The surface of the target that the binder covers is mostly helical and largely greasy, with a few charged side chains at its margins and a short loop along one edge. The target is a carboxymuconolactone decarboxylase-like domain-containing protein from Vibrio, and the binder is a small helical protein of 73 residues. Every structure described here was computed, as was every verdict on binding; nothing was measured at the bench.

Target sequence: MRLSNIQQKLGTIYSDLLKACDDPVSATYVALEISKQNGCSYCIDMHSEELAKFSEKEITELNKDQLNAVIEGVVRCKTIDADNYDVALIEYAILINTFNRVGKLA

Starting binder: SLSEAFAEAFGEEKIERFLESLEDLMLEAMEAVREGDVEGKKRVRRRYERLERENPEIAAFLEREPEGILALV

This is the structural model for those sequences.
Amino acid sequence: MRLSNIQQKLGTIYSDLLKACDDPVSATYVALEISKQNGCSYCIDMHSEELAKFSEKEITELNKDQLNAVIEGVVRCKTIDADNYDVALIEYAILINTFNRVGKLA
Amino acid sequence: SLSEAFAEAFGEEKIERFLESLEDLMLEAMEAVREGDVEGKKRVRRRYERLERENPEIAAFLEREPEGILALV
């Protein structure tokens, strides 16, 4: 099916970017928080389930101030100092934000 | 499913072109961030906004669906 080809391509990018992230706990936290800001209840449920697979300690030890800067940069189209982050994390955040809603890169 | 509802409402070709445009803009956004191209990021944002304006019926449909585009992939 032609439509399924583009859907499959987008799904592959999604899967590959998540796997490329150095810290999957950070990636999952970022995806959840972006989804909350965009109001995507399906995405919130999915990423909440993913995050629940990590220990409370792993989640508590996240540098949330640093991660929140990526979230704000992607959702509100603010400058991100890319040298401070895993590039795959930033790209994953952009993908999640795009998937949540059209035109929400900013 | 959301994909079937989309295709029934708008036709497969229109949805395919919309998703291809979305993919292109997403990849350009990633490149702009990777290169520190703040003006490129702003241009991509304006193009996303134009894509919404050019497809108001698709944008309205997605606004009503709690799953958004993520459910399509």

In the starting model, the binder's second helix lay along target residues Ile6, Leu10, Ile13, Ile94 and Leu95. Its third helix reached the target's loop at Cys77 and Lys78, and its C-terminal end sat against Tyr42, Cys43 and Phe99. This design was the first parent, and each mutant was compared with the best design up to that point.

The first mutant was Glu23Gln/Glu52Ile/Glu67Asp/Leu70Tyr. In the parent, binder Glu23 packed on target Ile6 and Leu10 and paired its charge with Lys9. Glu52 lay on Val102, Glu67 on Tyr42, and Leu70 among Cys43, Met46 and Phe99. With these four mutations, the hold of the binder on the target was predicted to loosen, and the parent was kept. The mutant's complex was too uncertain to give new contacts. Tyrosine's extra bulk and polar hydroxyl may have suited the greasy surroundings of Leu70 poorly, but four mutations together cannot be told apart.

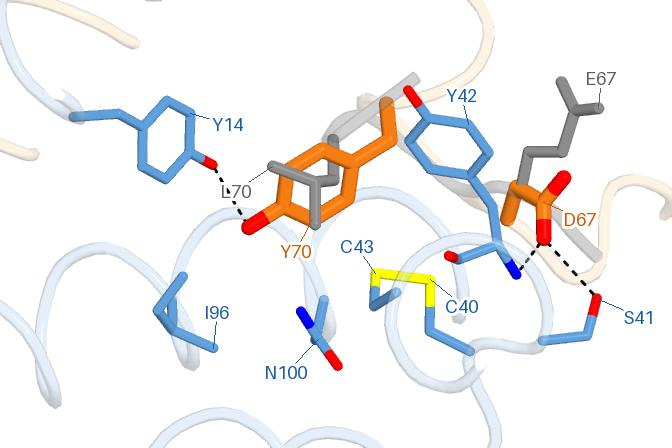
Close-up of Leu70Tyr and Glu67Asp in the binder, with the old side chains gray, the new ones orange and target residues, including Tyr42 and Cys43, blue. The close-ups each come from a single predicted structure, whose polar contacts are dashed; the discussion ignores those that don't recur across predictions.

Next came Ser3Leu/Ile15Phe/Lys41Trp/Leu51Phe. Binder Ser3 had hydrogen-bonded to target Gln7, Ile15 had packed on Leu3, and the Lys41 side chain had hydrogen-bonded to the backbone of Lys78. Leu51 had no steady contact with the target. In terms of binding the target, this mutant was presumably inferior to the parent, which stayed in place. No trustworthy arrangement emerged from which to read replacement contacts. Tryptophan is much bulkier than lysine and carries no charge, so it may have been a poor substitute beside the loop, though the other three mutations could equally be to blame.

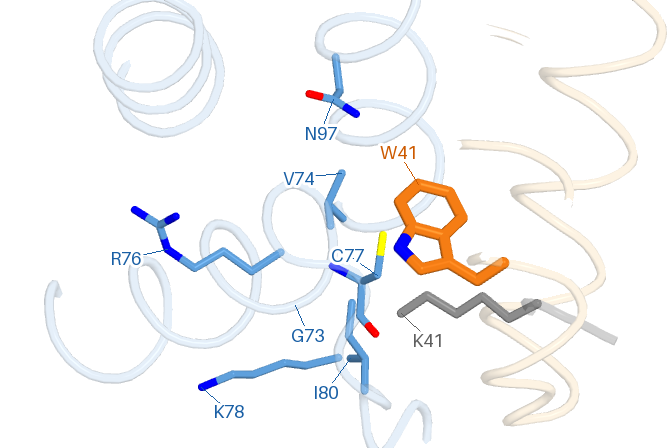
Close-up of Lys41Trp in the binder, with target residues including Cys77, Lys78 and Ile80.

The third mutant, Leu19Ala/Arg45Phe, paired a trimmed side chain with a new aromatic one. Binder Leu19 had packed on target Ile6 and Leu10, and Arg45 on Cys77 and Ala106. If these mutations were made, the binder was expected to bind the target worse, so the parent did not change. Here too the modelled complex was unsettled. The old contacts alone do not show which mutation did the harm.

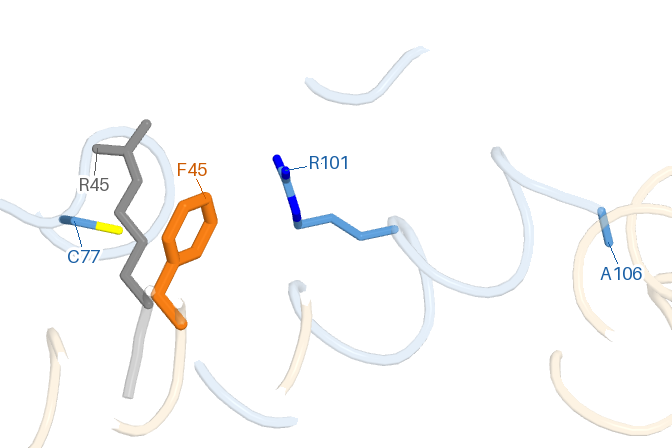
Close-up of Arg45Phe in the binder, with target residues Cys77, Arg101 and Ala106.

Glu23Lys/Arg34Asn/Arg45Lys/Glu63Gln altered four charged positions. Binder Glu23 had paired with target Lys9 while packing on Ile6 and Leu10; Arg34 had formed a salt bridge with Glu91, and Glu63 another with Arg101. Arg45 had packed on Cys77 and Ala106. With these mutations, the hold of the binder on the target was predicted to loosen, and the parent carried on. No reliable contacts could be assigned. The likely reason is electrostatic: Glu23Lys put a positive charge where a negative one had faced Lys9, while two other salt-bridge partners lost their charge.

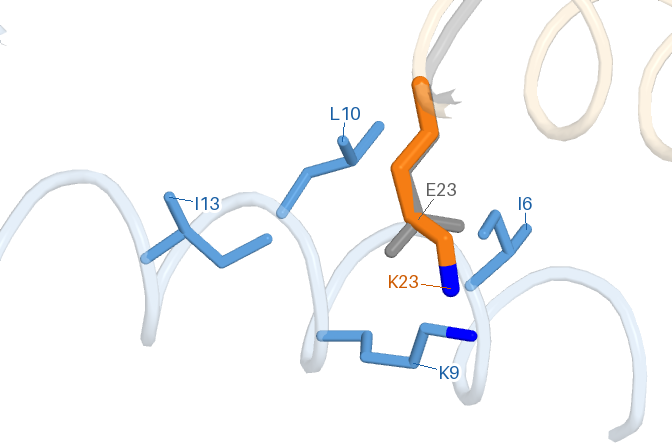
Close-up of Glu23Lys, with the mutant laid onto the earlier design's position and target residues Ile6, Lys9, Leu10 and Ile13 shown.

Ser3Ala/Ala5Glu/Glu63Asp/Ile69Val followed. Binder Ser3 had its hydrogen bond to target Gln7, and Glu63 its salt bridge with Arg101. Ile69 packed on Phe99 and also met it backbone to backbone, while Ala5 touched nothing steadily. In terms of binding the target, the mutant was presumably inferior to the parent, which remained unchanged. Its placement on the target was not predicted with any assurance. Aspartate keeps glutamate's charge but is shorter, which may have weakened the reach toward Arg101; the contacts cannot settle the matter.

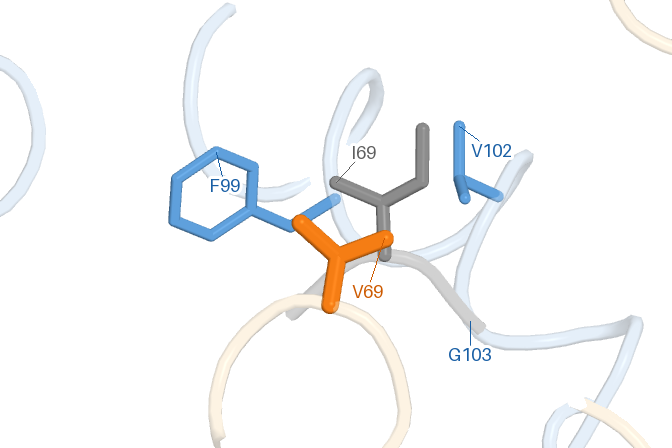
Close-up of Ile69Val in the binder, with target residues Phe99, Val102 and Gly103.

Leu2Glu was a single mutation in the binder's first helix, at a residue with no steady contact with the target. If it was made, the binder was predicted to bind the target worse, and the parent was retained. The mutant gave no dependable complex. Contacts with the target do not explain this result; one possibility is that a charge replacing a greasy side chain disturbed the binder itself.

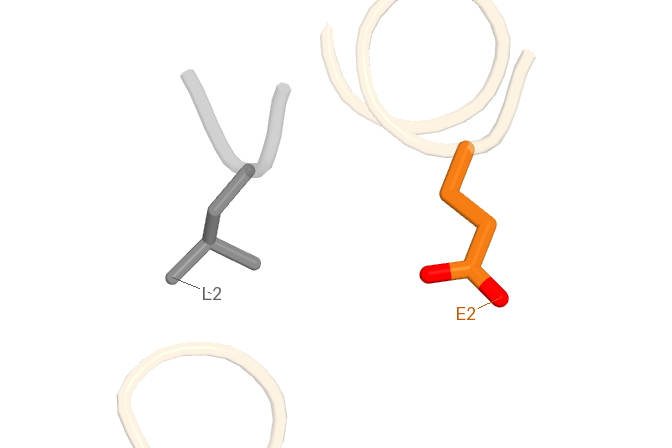
Close-up of Leu2Glu, with the mutant laid onto the earlier design's position and no target residue close enough to be drawn.

Glu20Leu/Gly68Val put two greasier side chains into the binder. Glu20 had packed on target Ile6, and Gly68 had come only marginally near Cys40, Phe99 and Asn100. With both mutations, the hold of the binder on the target was predicted to loosen, leaving the parent as it was. The model gave no clear new contacts. Leucine should have been compatible with Ile6, so the old contacts do not account for the loss; valine's added bulk at position 68 may have been unwelcome.

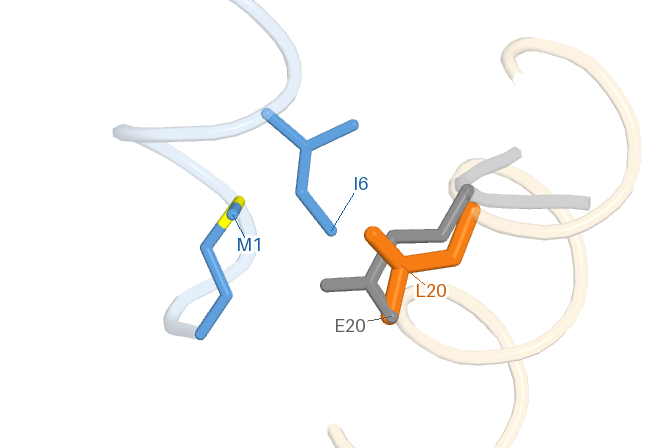
Close-up of Glu20Leu in the binder, with target residues Met1 and Ile6.

Met26Ala/Arg45Lys changed the middle of the second helix and the side chain near the loop. Binder Met26 had packed on target Ile13 and Leu95, and Arg45 on Cys77 and Ala106. In terms of binding the target, this mutant was presumably inferior to the parent, which was kept. The interface could not be modelled with confidence. Alanine offers much less greasy surface than methionine, a plausible cause, although the lysine mutation was not tested apart from it.

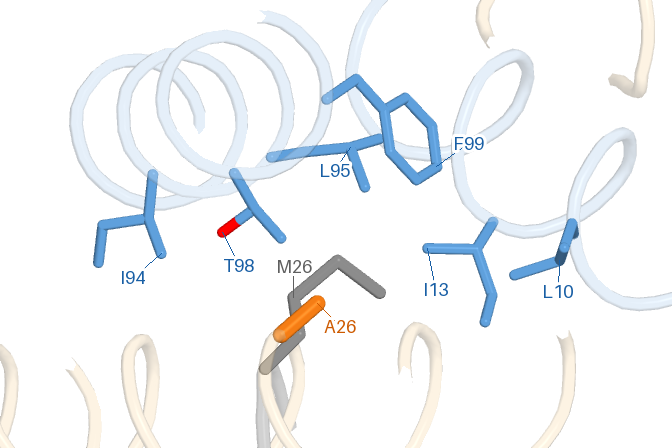
Close-up of Met26Ala in the binder, with target residues including Leu10, Ile13, Ile94 and Leu95.

Glu23Val/Leu27Phe/Lys41Gln/Arg45Phe combined three greasy replacements with a polar one. Binder Glu23 had packed on target Ile6 and Leu10 and paired with Lys9; Leu27 had no steady contact. Lys41 had hydrogen-bonded to the backbone of Lys78, and Arg45 had lain on Cys77 and Ala106. If these mutations were made, the binder was predicted to bind the target better, and this mutant became the new parent.

The binder settled differently on the target. Val23 made only light contact with Ile6, Leu10 and Thr98, but Phe27 packed on Ile13. Gln41 packed on Thr79 and its side chain hydrogen-bonded to the backbone of Ile80, while Phe45 covered Cys77, Lys78 and Thr79. Contacts from Glu16 to Arg2, Met26 to Ile13 and Met30 to Leu17 were lost. The added greasy surface probably helped, but the four mutations share the credit.

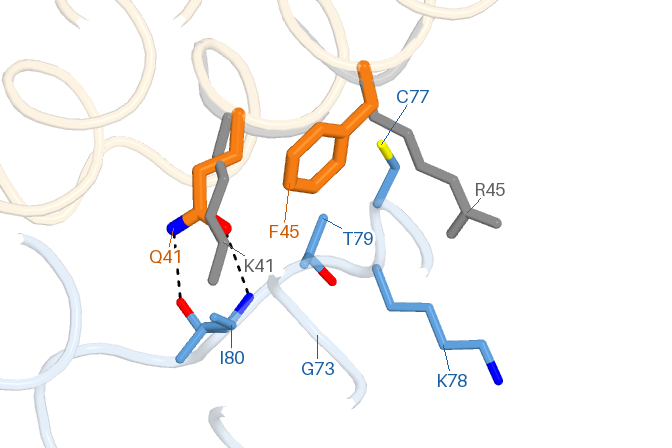
Close-up of Arg45Phe and Lys41Gln, with the old binder laid onto the new position and target residues including Cys77, Lys78, Thr79 and Ile80.

Ala7Arg was made alone on the new parent. Binder Ala7, in the first helix, had no steady contact with the target. With Ala7Arg, the hold of the binder on the target was predicted to tighten greatly, and the mutant became the parent. The Arg7 side chain hydrogen-bonded to the backbone of target Leu105 and Ala106 and packed on Ala106, while binder Ile15 gained a contact with Leu105. The long, polar arginine probably helped by reaching backbone groups that alanine could not.

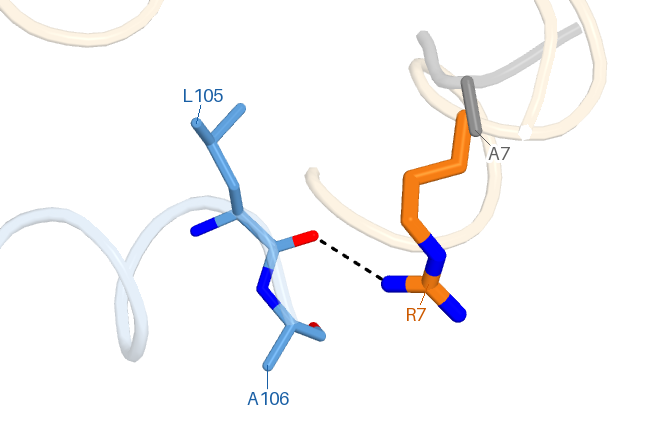
Close-up of Ala7Arg in the binder, with target residues Leu105 and Ala106.

Phe27Arg tested the aromatic position in the second helix, where binder Phe27 packed on target Lys9 and Ile13. In terms of binding the target, the mutant was presumably inferior to the parent, so phenylalanine stayed. Arg27 came close to Lys9, and two positive charges would be expected to repel each other.

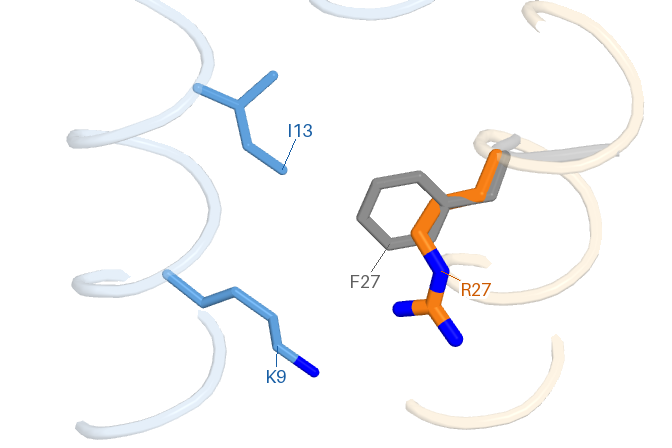
Close-up of Phe27Arg in the binder, with target residues Lys9 and Ile13.

Ser3Ala returned, this time by itself. Binder Ser3 now packed on target Leu105, and its side chain hydrogen-bonded to the backbone of Ala106. If the mutation was made, the binder was expected to bind the target about equally well, and the parent kept its serine. Ala3 still packed on Leu105 but lacked the hydrogen bond, which therefore seems to have counted for little.

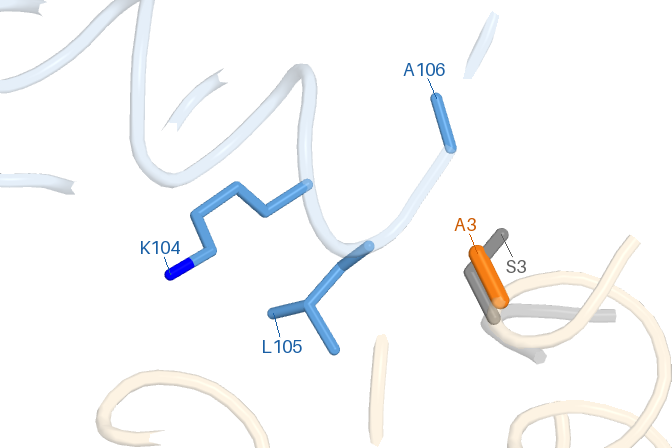
Close-up of Ser3Ala in the binder, with target residues Lys104, Leu105 and Ala106.

Met30Val shortened a side chain in the second helix; binder Met30 packed on target Glu91, Ile94 and Leu95. With Met30Val, the hold of the binder on the target was predicted to loosen severely, and the parent stood. Val30 kept Glu91 and Ile94 but lost Leu95, and the binder shifted. Met26 exchanged Leu10 for Ile13, Glu20 lost its hydrogen bond to the backbone of Met1, and Val38 lost Thr79. Valine was probably too short to fill methionine's place.

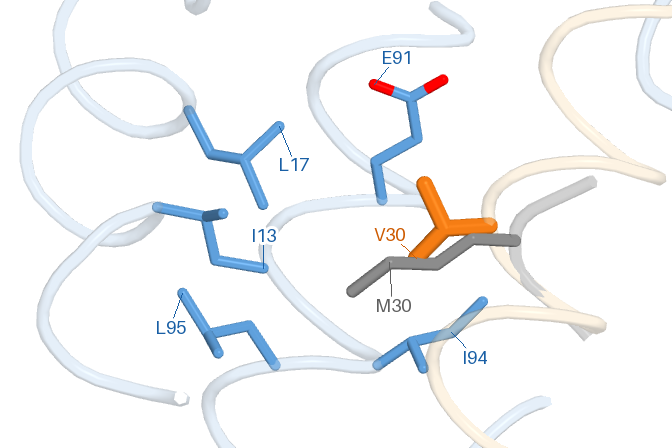
Close-up of Met30Val in the binder, with target residues including Glu91, Ile94 and Leu95.

Phe6Met exchanged an aromatic side chain for a flexible one in the first helix, where binder Phe6 packed on target Leu105. In terms of binding the target, the mutant was presumably far inferior to the parent, which was not replaced. Met6 still packed on Leu105, but Ser3 lost that same residue and Leu22 lost Thr98. The broad aromatic ring may have held this corner together better than methionine could, though the direct contact looked much the same.

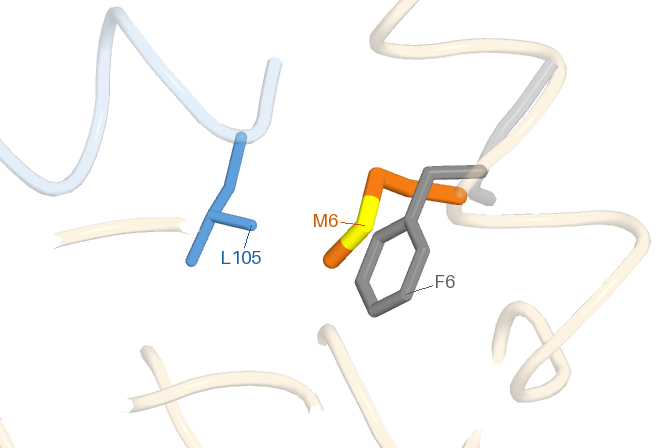
Close-up of Phe6Met in the binder, with target residue Leu105.

Ile58Lys/Leu62Tyr altered the fourth helix. Binder Ile58 packed on target Leu105; Leu62 packed on Arg101, Lys104 and Leu105, and its backbone hydrogen-bonded to Lys104. If both mutations were made, the binder was predicted to bind the target much worse, so neither was adopted. Lys58 had no steady contact. Tyr62 packed on Arg101 and its side chain hydrogen-bonded to that residue's backbone, but the binder shifted, costing Ser3 its contacts with Leu105 and Ala106 and Arg7 its hydrogen bond to Leu105. A charged lysine was probably a poor match for greasy Leu105, though the pair was not separated.

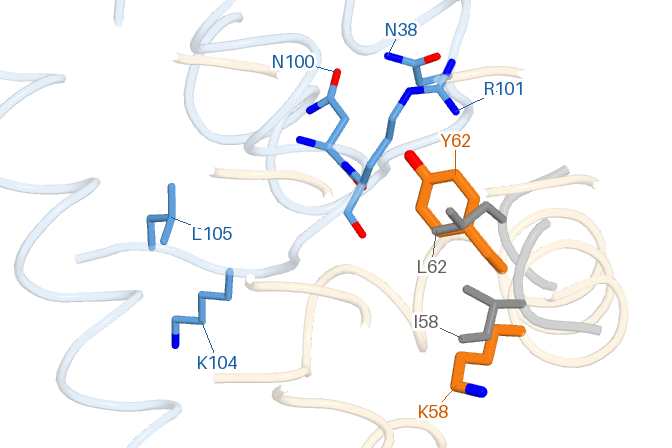
Close-up of Leu62Tyr and Ile58Lys in the binder, with target residues including Arg101, Lys104 and Leu105.

Leu19Ala/Ala29Leu removed bulk at one point of the second helix and added it at another. Binder Leu19 packed on target Val102 and Leu105, and Ala29 on Ile94. With both mutations, the hold of the binder on the target was predicted to tighten, and the mutant became the parent. Ala19 only grazed Leu3, Ile6 and Val102, while Leu29 packed on Ile94. Glu16 gained Met1, but Phe6 lost Leu105 and Leu22 lost Thr98. Leucine's larger greasy surface against Ile94 may have helped; the share due to each mutation is unknown.

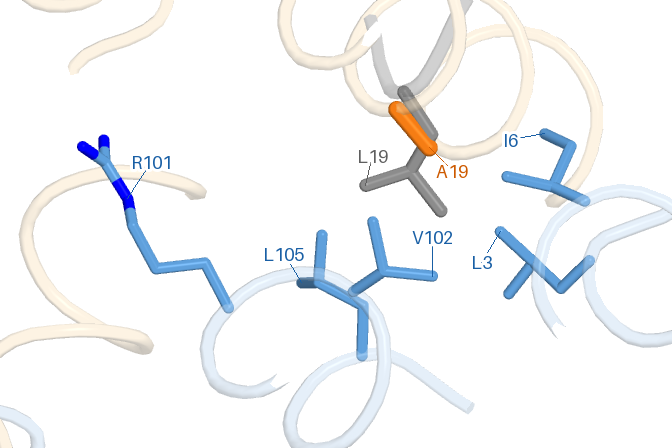
Close-up of Leu19Ala in the binder, with target residues including Leu3, Ile6 and Val102.

Val33Ile/Phe45Tyr/Tyr48Phe/Leu62Lys spread four mutations over three helices. Binder Val33 packed on target Ile90, Phe45 on Cys77, Lys78 and Thr79, and Tyr48 on Cys77. Leu62 packed on Arg101, Lys104 and Leu105, with its backbone hydrogen-bonded to Lys104. In terms of binding the target, this mutant was presumably inferior to the parent, which was kept.

Ile33 still packed on Ile90, and Tyr45 kept its neighbors while its side chain gained a hydrogen bond to the backbone of Lys78. Phe48 only skimmed Arg101. Glu20 gained Ile6, but Ser3 and Phe61 both lost Leu105. Lys62 sat near Arg101, where repulsion between like charges is a likely, though not isolated, cause.

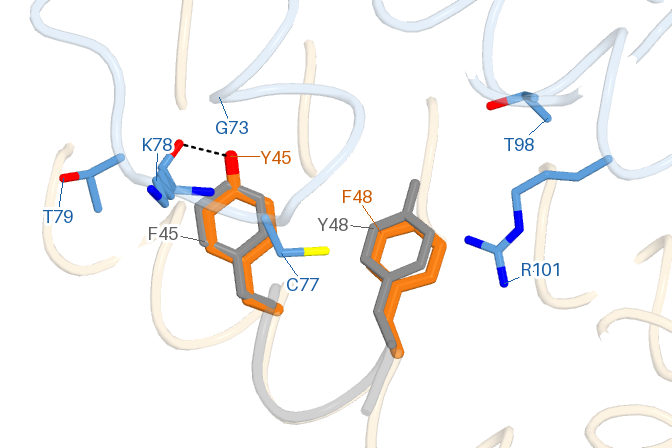
Close-up of Phe45Tyr and Tyr48Phe in the binder, with target residues including Cys77, Lys78, Thr79 and Arg101.

The best design overall was therefore the parent carrying Ala7Arg, Leu19Ala, Glu23Val, Leu27Phe, Ala29Leu, Lys41Gln and Arg45Phe. It was predicted to bind far better than the starting design, and its modelled interface was confident.

Final binder: SLSEAFREAFGEEKIERFAESLVDLMFELMEAVREGDVEGQKRVFRRYERLERENPEIAAFLEREPEGILALV

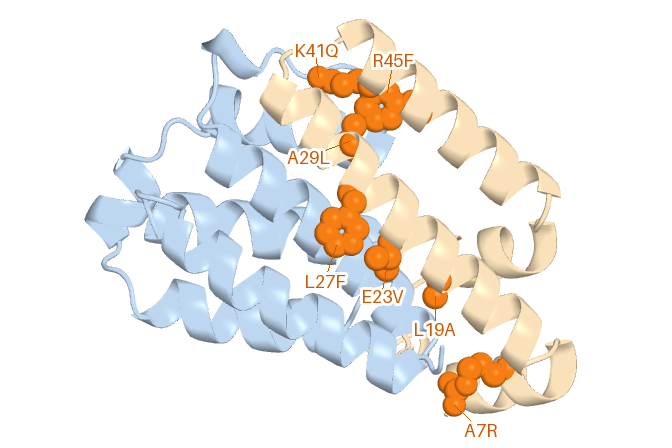
The whole final complex, with the target pale blue, the binder pale orange and the side chains that differ from the start shown as orange spheres.

For this target, the predictions favor a greasy second helix in the binder, set against Leu10, Ile13, Ile94 and Leu95. Position 30 needs a long, greasy side chain, since valine alone cost a great deal. Position 27 suits phenylalanine and should not carry a positive charge near Lys9. Valine at 23 and leucine at 29 belonged to favorable combinations, but neither was tested alone. Alanine at 19 fell in one losing pair and one winning pair, so its value seems to depend on its surroundings.

Around Leu105 and Ala106, the clearest lesson is arginine at position 7, which can reach the target's backbone. Phenylalanine is favored at 6, whereas position 3 tolerated alanine when changed alone. Greasy residues at 58 and 62 look preferable, and lysine is best avoided at both, though its losses there came in company. Beside the loop from Cys77 to Ile80, glutamine at 41 and phenylalanine at 45 served well together, but phenylalanine at 45 also appeared in an early losing pair, so it is no guarantee by itself.